# Reading a minibinder's interface with a MarR-family regulator

The binder covers a mostly helical surface of its target, a DNA-binding transcriptional regulator of the MarR family, along with an adjoining patch of strands. Leucines lie among charged side chains there.

Target sequence: MDTQFSPGPGQLIQRMARMSNRWLEPRLQEMGLAVAQVPVFGALQQRGPLSQRELATLLHVEQPTMAQLLNRMERDGLIVRKPDPKDGRSSLISITLRALKRSEAARDVLMEGRQISLQGFTKAEVDTLQQLLQRMVDNMEEELGK

Starting minibinder, 77 residues: SGEFYELFYGETREERMERIRKSIVDAVAFIRDDPEVKEIMEKKLKSLSDEEIFELYSKYEDMNEKSVEALIEDFKN

The predicted pose of the binder on its target:
Amino acid sequence: MDTQFSPGPGQLIQRMARMSNRWLEPRLQEMGLAVAQVPVFGALQQRGPLSQRELATLLHVEQPTMAQLLNRMERDGLIVRKPDPKDGRSSLISITLRALKRSEAARDVLMEGRQISLQGFTKAEVDTLQQLLQRMVDNMEEELGK
Amino acid sequence: SGEFYELFYGETREERMERIRKSIVDAVAFIRDDPEVKEIMEKKLKSLSDEEIFELYSKYEDMNEKSVEALIEDFKN
Repeated sequence: MDTQFSPGPGQLIQRMARMSNRWLEPRLQEMGLAVAQVPVFGALQQRGPLSQRELATLLHVEQPTMAQLLNRMERDGLIVRKPDPKDGRSSLISITLRALKRSEAARDVLMEGRQISLQGFTKAEVDTLQQLLQRMVDNMEEELGK
Repeated sequence: SGEFYELFYGETREERMERIRKSIVDAVAFIRDDPEVKEIMEKKLKSLSDEEIFELYSKYEDMNEKSVEALIEDFKN
């Protein structure tokens, strides 16, 4: 959109992300999930229990948005909360078995979307694309000080 | 299909199953924080087939004290 008539890699990455989310949203909704919930599952599975503040920081989401998301997830039985024994001012959040089942189904939906977007690619082409995209990520992480 | 899985998920099926076992142990330990229960869970989950592990999702998906206690009792048998 901000290019003349031929989009560069950055614009194509952003376009693919928007199109991917548009494709994912109705499919995740059928299993009771929102696209925004998927990263929360990933963080809790990788790190174990986390506070709301830790989740918001890790996922680059503002506190009110994370609070609303977690409240809906708790209502739907996808997380449980308990007081943090190390900090009584906050609660720890953990994933439930219901959420684990849905998280694994979400991974399957994500894989299906990737198969569609990579249709006709050879294994060598997919490997090269992944390597080039990873190099871009590494450069940006270094710039951001991580 | 194992090569296909690795290509799109970035993990092997065995890495996926280990992650799933760990996630189940962590979820149970969150509600029932007891090292003896954790050890029982870890041992039992290693002995289960992939299909048996997936059945746990359906049987115990509503995580509360009652369902966690039922899961622990099933594992003791």

Every structure and effect described here is computed by a model that predicts and rates the interface; none is measured.

## R16→Y

Q: What does R16→Y, in the binder's second helix, do to the starting design?

A: It is predicted to be tolerated, and the start remains the current lead. Arginine forms salt bridges with target E104 and D108 but sits near the positive R107. Tyrosine rests against E104 and R107 instead, so lost attraction and relieved repulsion may cancel.

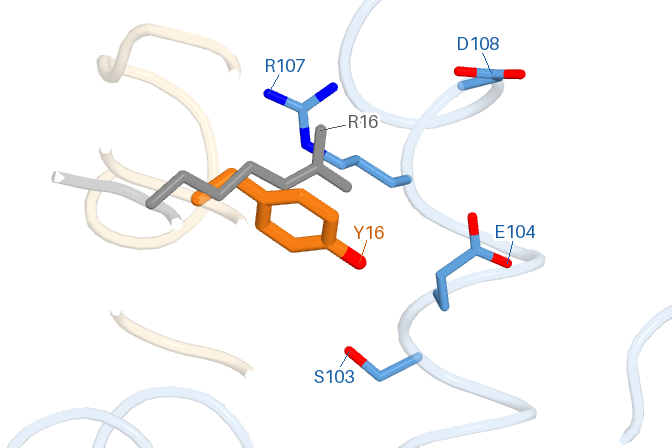
R16→Y, with the old side chain gray, the new one orange, and target S103, E104, R107 and D108 blue. These views use one predicted model apiece and draw its polar contacts as dashes; only those that persist from model to model count as bonds in the text.

## S58→E

Q: How does S58→E, in the fourth helix, fare?

A: The ranking hardly moves, so serine stays. Glutamate turns a glancing contact with target K101 into a salt bridge, whose value may be offset by the cost of shedding water.

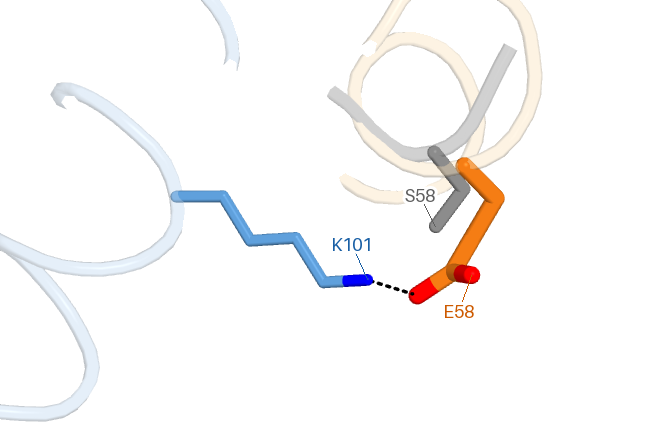
S58→E beside target K101.

## M63→R

Q: What follows from the loop mutation M63→R?

A: The variant ranks level with the current lead and is set aside. Methionine lies against target T96 and L97, whereas arginine finds no lasting partner, and binder D62 loses its bridge to target R98. New contacts from binder S23, I24 and A27 may compensate.

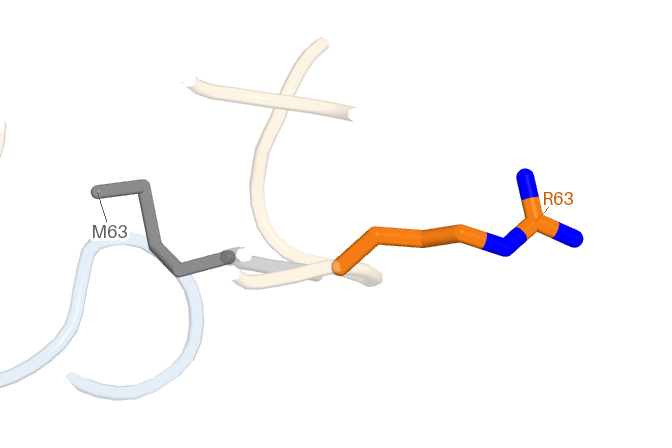
M63→R, with the old binder overlaid on the new pose.

## F30→Y

Q: Does adding a hydroxyl with F30→Y, in the second helix, matter?

A: It is predicted to be damaging and is dropped. Phenylalanine nestles against target P49 and the strand residues V80 to K82 and L92 to S94. With tyrosine, the model cannot place the binder reliably. The hydroxyl may suit this largely nonpolar patch poorly, but no contacts are available to confirm that.

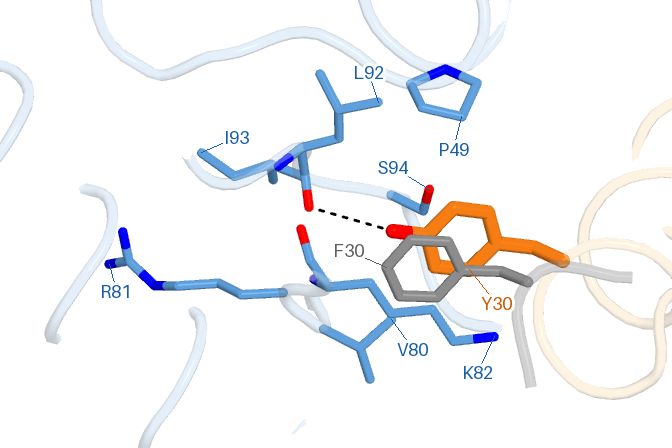
F30→Y among target P49, V80, K82, L92 and S94.

## Y9→E

Q: What happens when Y9→E puts an acid in the loop after the first helix?

A: The variant ranks higher and becomes the current lead. Tyrosine lies against target R107 and M111 and hydrogen-bonds to D108; glutamate only grazes target R107 and R114. The binder shifts, and its L7 and F8 leave target V126 and R114, respectively. A negative charge may suit the nearby arginines, though the shift obscures the cause.

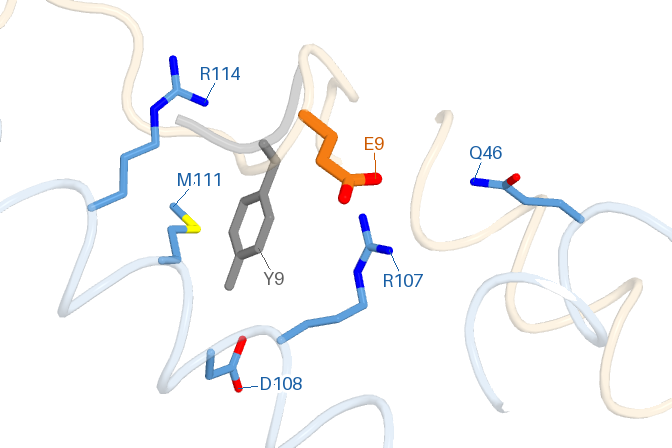
Y9→E with target R107, D108, M111 and R114.

## R19→E

Q: How does the charge reversal R19→E, in the second helix, compare?

A: It is expected to hurt, so arginine stays. Arginine hydrogen-bonds to target Q45 and pairs with E104, while glutamate merely brushes Q45. Losing both links probably outweighs a new bridge from binder E61 to target R98.

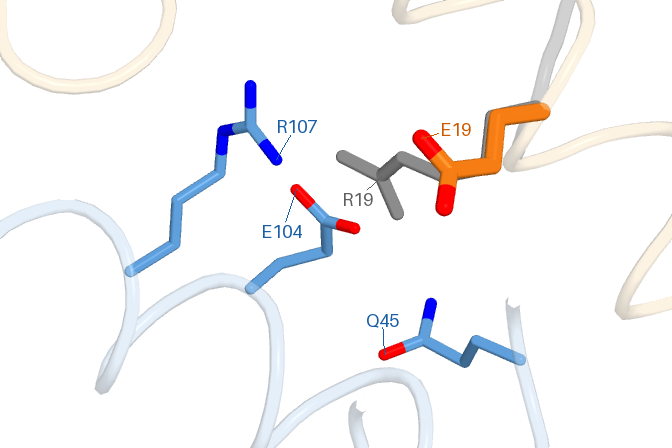
R19→E near target Q45, E104 and R107.

## F30→L

Q: What comes of exchanging a ring for a branched chain with F30→L?

A: The mutation is predicted to be tolerated, but is not carried forward. Leucine gives up target P49, R81 and the backbone hydrogen bond to K82, yet still covers V80, K82 and L92 to S94. Nonpolar coverage of these strands appears to matter more than aromaticity.

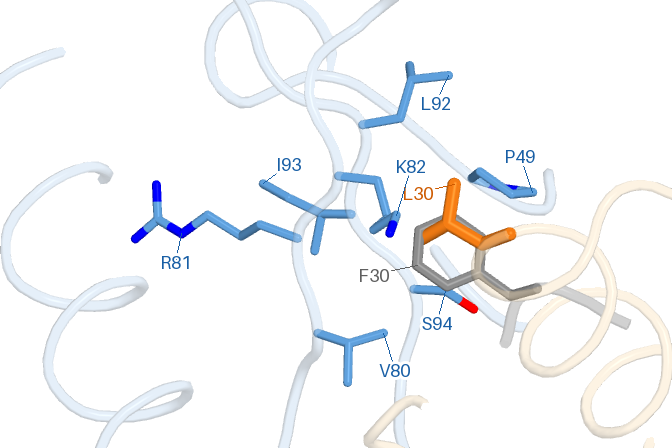
F30→L against target V80, K82, L92, I93 and S94.

## S23→T

Q: What does an extra methyl group, from S23→T in the second helix, do?

A: It is predicted to boost binding greatly, and this variant takes over as the current lead. Serine touches target L100; threonine reaches both L100 and Q45. Elsewhere, binder E61 trades its bridge to target K101 for contact with R98. The methyl plausibly fills a gap between target helices, although these modest changes do not fully explain so large an effect.

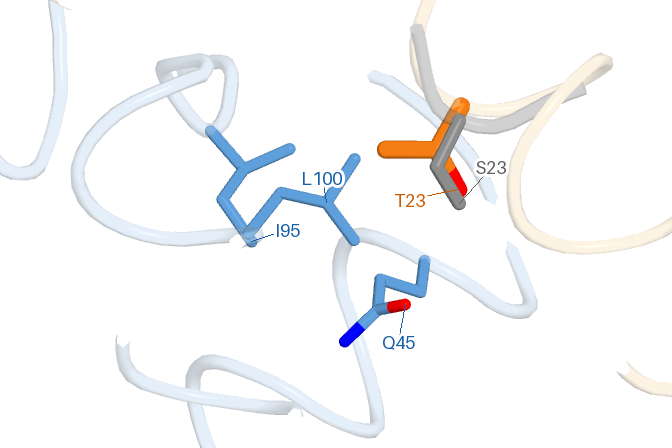
S23→T with target Q45, I95 and L100.

## R16→Q

Q: How does removing a charge with R16→Q turn out?

A: Predicted binding is about the same, and the current lead stands. Glutamine replaces the salt bridge to target E104 with a hydrogen bond and removes the repulsion from R107. As with tyrosine, the gain and loss seem to balance.

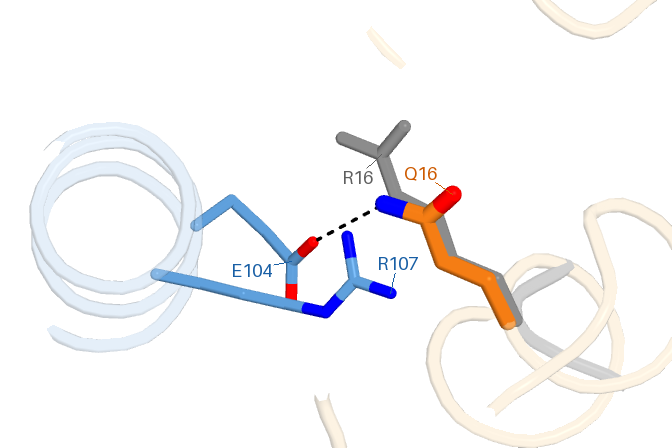
R16→Q beside target E104 and R107.

## K22→Y

Q: Where does K22→Y, also in the second helix, rank?

A: It ranks alongside the current lead and is not kept. Lysine skims target Q45 and Q46, while tyrosine hydrogen-bonds to the Q45 backbone. An extra bond at this fringe position apparently adds little.

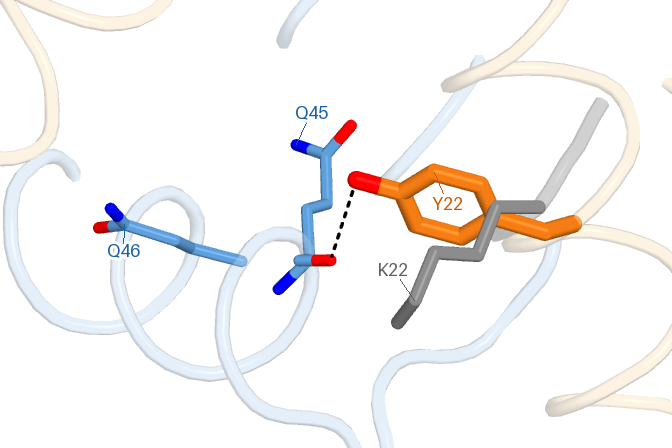
K22→Y near target Q45 and Q46.

## F4→Y

Q: What is the effect of F4→Y in the first helix?

A: It is expected neither to help nor to hurt, so phenylalanine stays. Both rings cover target P39, G42, A43, Q46, L58 and L59. The hydroxyl adds a hydrogen bond to target R47 without evident benefit.

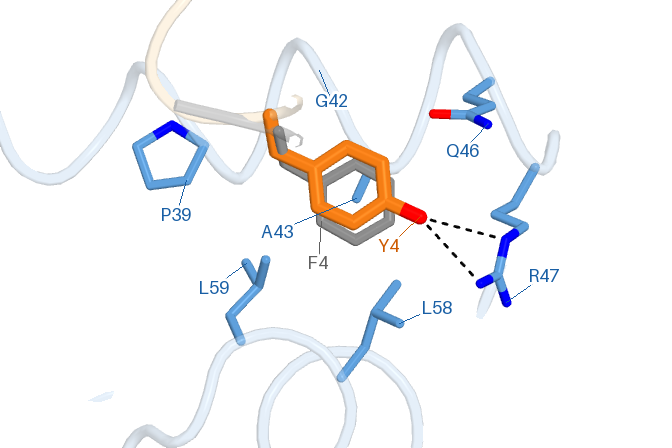
F4→Y among target P39, Q46, R47, L58 and L59.

## F4→L

Q: And if F4→L shrinks that side chain?

A: This is predicted to be tolerated, leaving the current lead unchanged. Leucine touches only target V38, P39 and G42, which suggests that the ring's wider reach is dispensable.

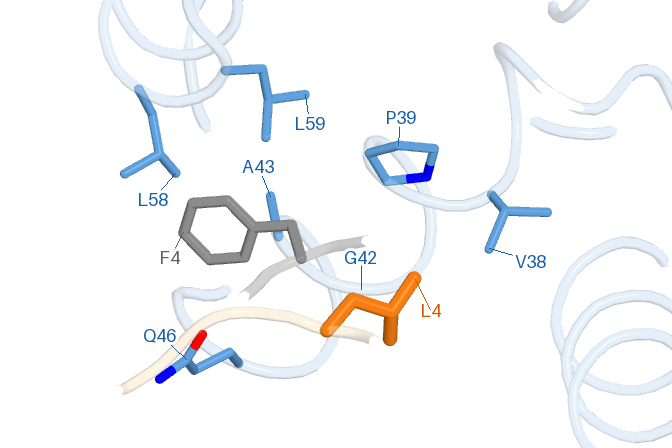
F4→L with target V38, P39, G42 and their neighbors.

## I20→H

Q: How does the design respond to I20→H in the second helix?

A: It is less likely to bind, by the model, and isoleucine is retained. Isoleucine leans on target E104; histidine touches both L100 and E104 and hydrogen-bonds to the latter. The added contacts do not explain the decline, though partly burying a polar ring may cost more than the bond repays.

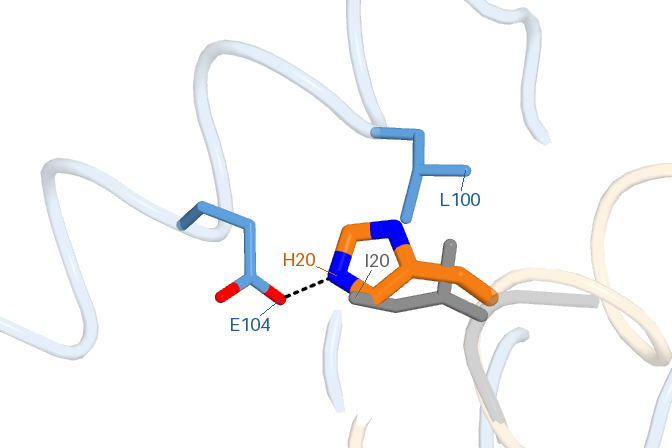
I20→H beside target L100 and E104.

## Y57→I

Q: What does Y57→I do in the fourth helix?

A: It is predicted to be advantageous and joins the current lead. Both side chains rest on target L100 and K101, but binder E61 now regains its salt bridge to K101. The smaller isoleucine may give that pair room to form.

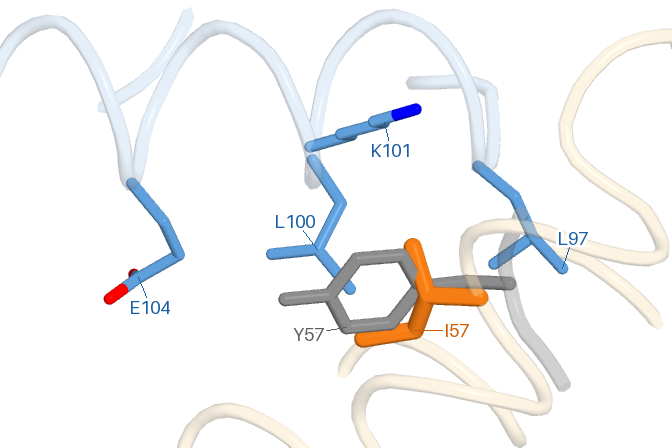
Y57→I with target L97, L100, K101 and E104.

## F4→L alongside I57

Q: How does F4→L fare now that the binder carries I57?

A: Again the ranking holds steady, and the mutation is left out. Leucine keeps only target G42, while binder Y5 and F8 move from the P39 to Q45 stretch of the target toward L110. These neighbors may absorb the loss by repacking.

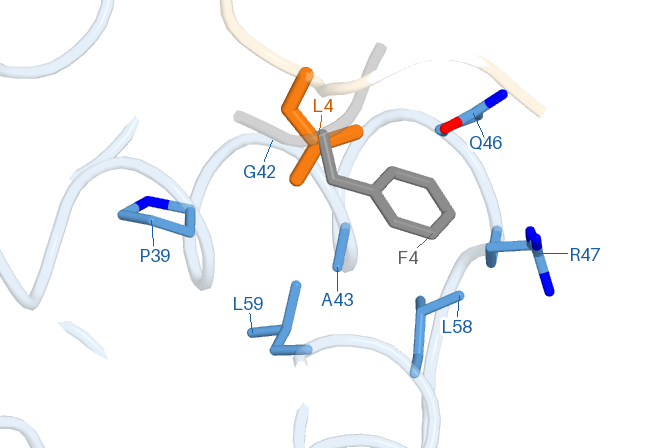
F4→L near target P39, G42, Q46 and L59.

## F30→E

Q: What results when F30→E replaces the ring with an acid?

A: It is predicted to diminish binding sharply and is rejected. The strand contacts disappear, the binder shifts, and glutamate pairs with target K101 instead. Together with the tyrosine and leucine variants, this suggests that the strand patch needs a purely nonpolar partner.

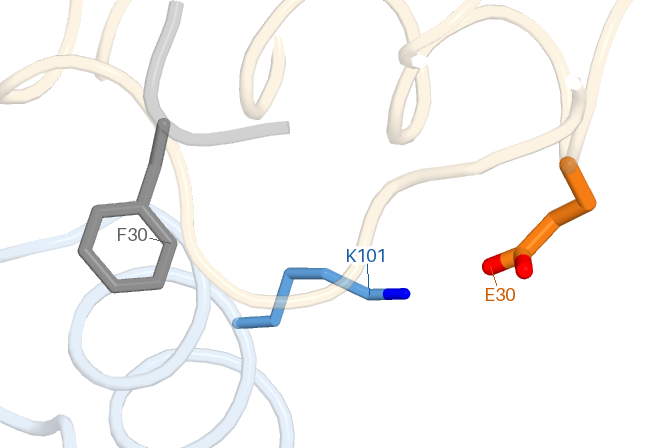
F30→E and target K101, with the old binder overlaid on the new pose.

## Y9→E + S23→T + Y57→I

The best design carries these mutations, ranks far higher than the start, and has a confidently predicted interface.

Final sequence: SGEFYELFEGETREERMERIRKTIVDAVAFIRDDPEVKEIMEKKLKSLSDEEIFELISKYEDMNEKSVEALIEDFKN

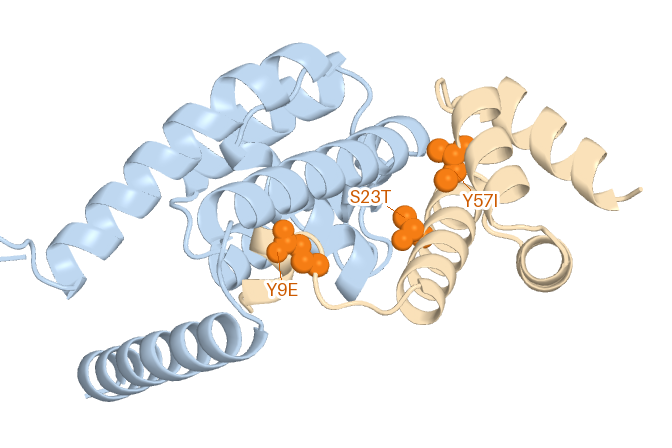
The final complex, with the target pale blue, the binder pale orange, and side chains that differ from the start as orange spheres.

## What this target wants from a binder

The predictions favor a hydrophobic side chain, phenylalanine or leucine, at binder position 30 over the target's strands. Around target L100 they favor compact, branched residues: threonine at binder position 23 and isoleucine at 20 and 57. They also prefer arginine at binder position 19, linking target Q45 and E104, and glutamate over tyrosine at binder position 9, near target R114.

Binder positions 4, 16, 22, 58 and 63 accept the replacements tried, and an added hydrogen bond or salt bridge does not reliably raise the ranking. By the model, the things to avoid are a hydroxyl or acid at binder position 30, histidine at 20, and a reversed charge at 19.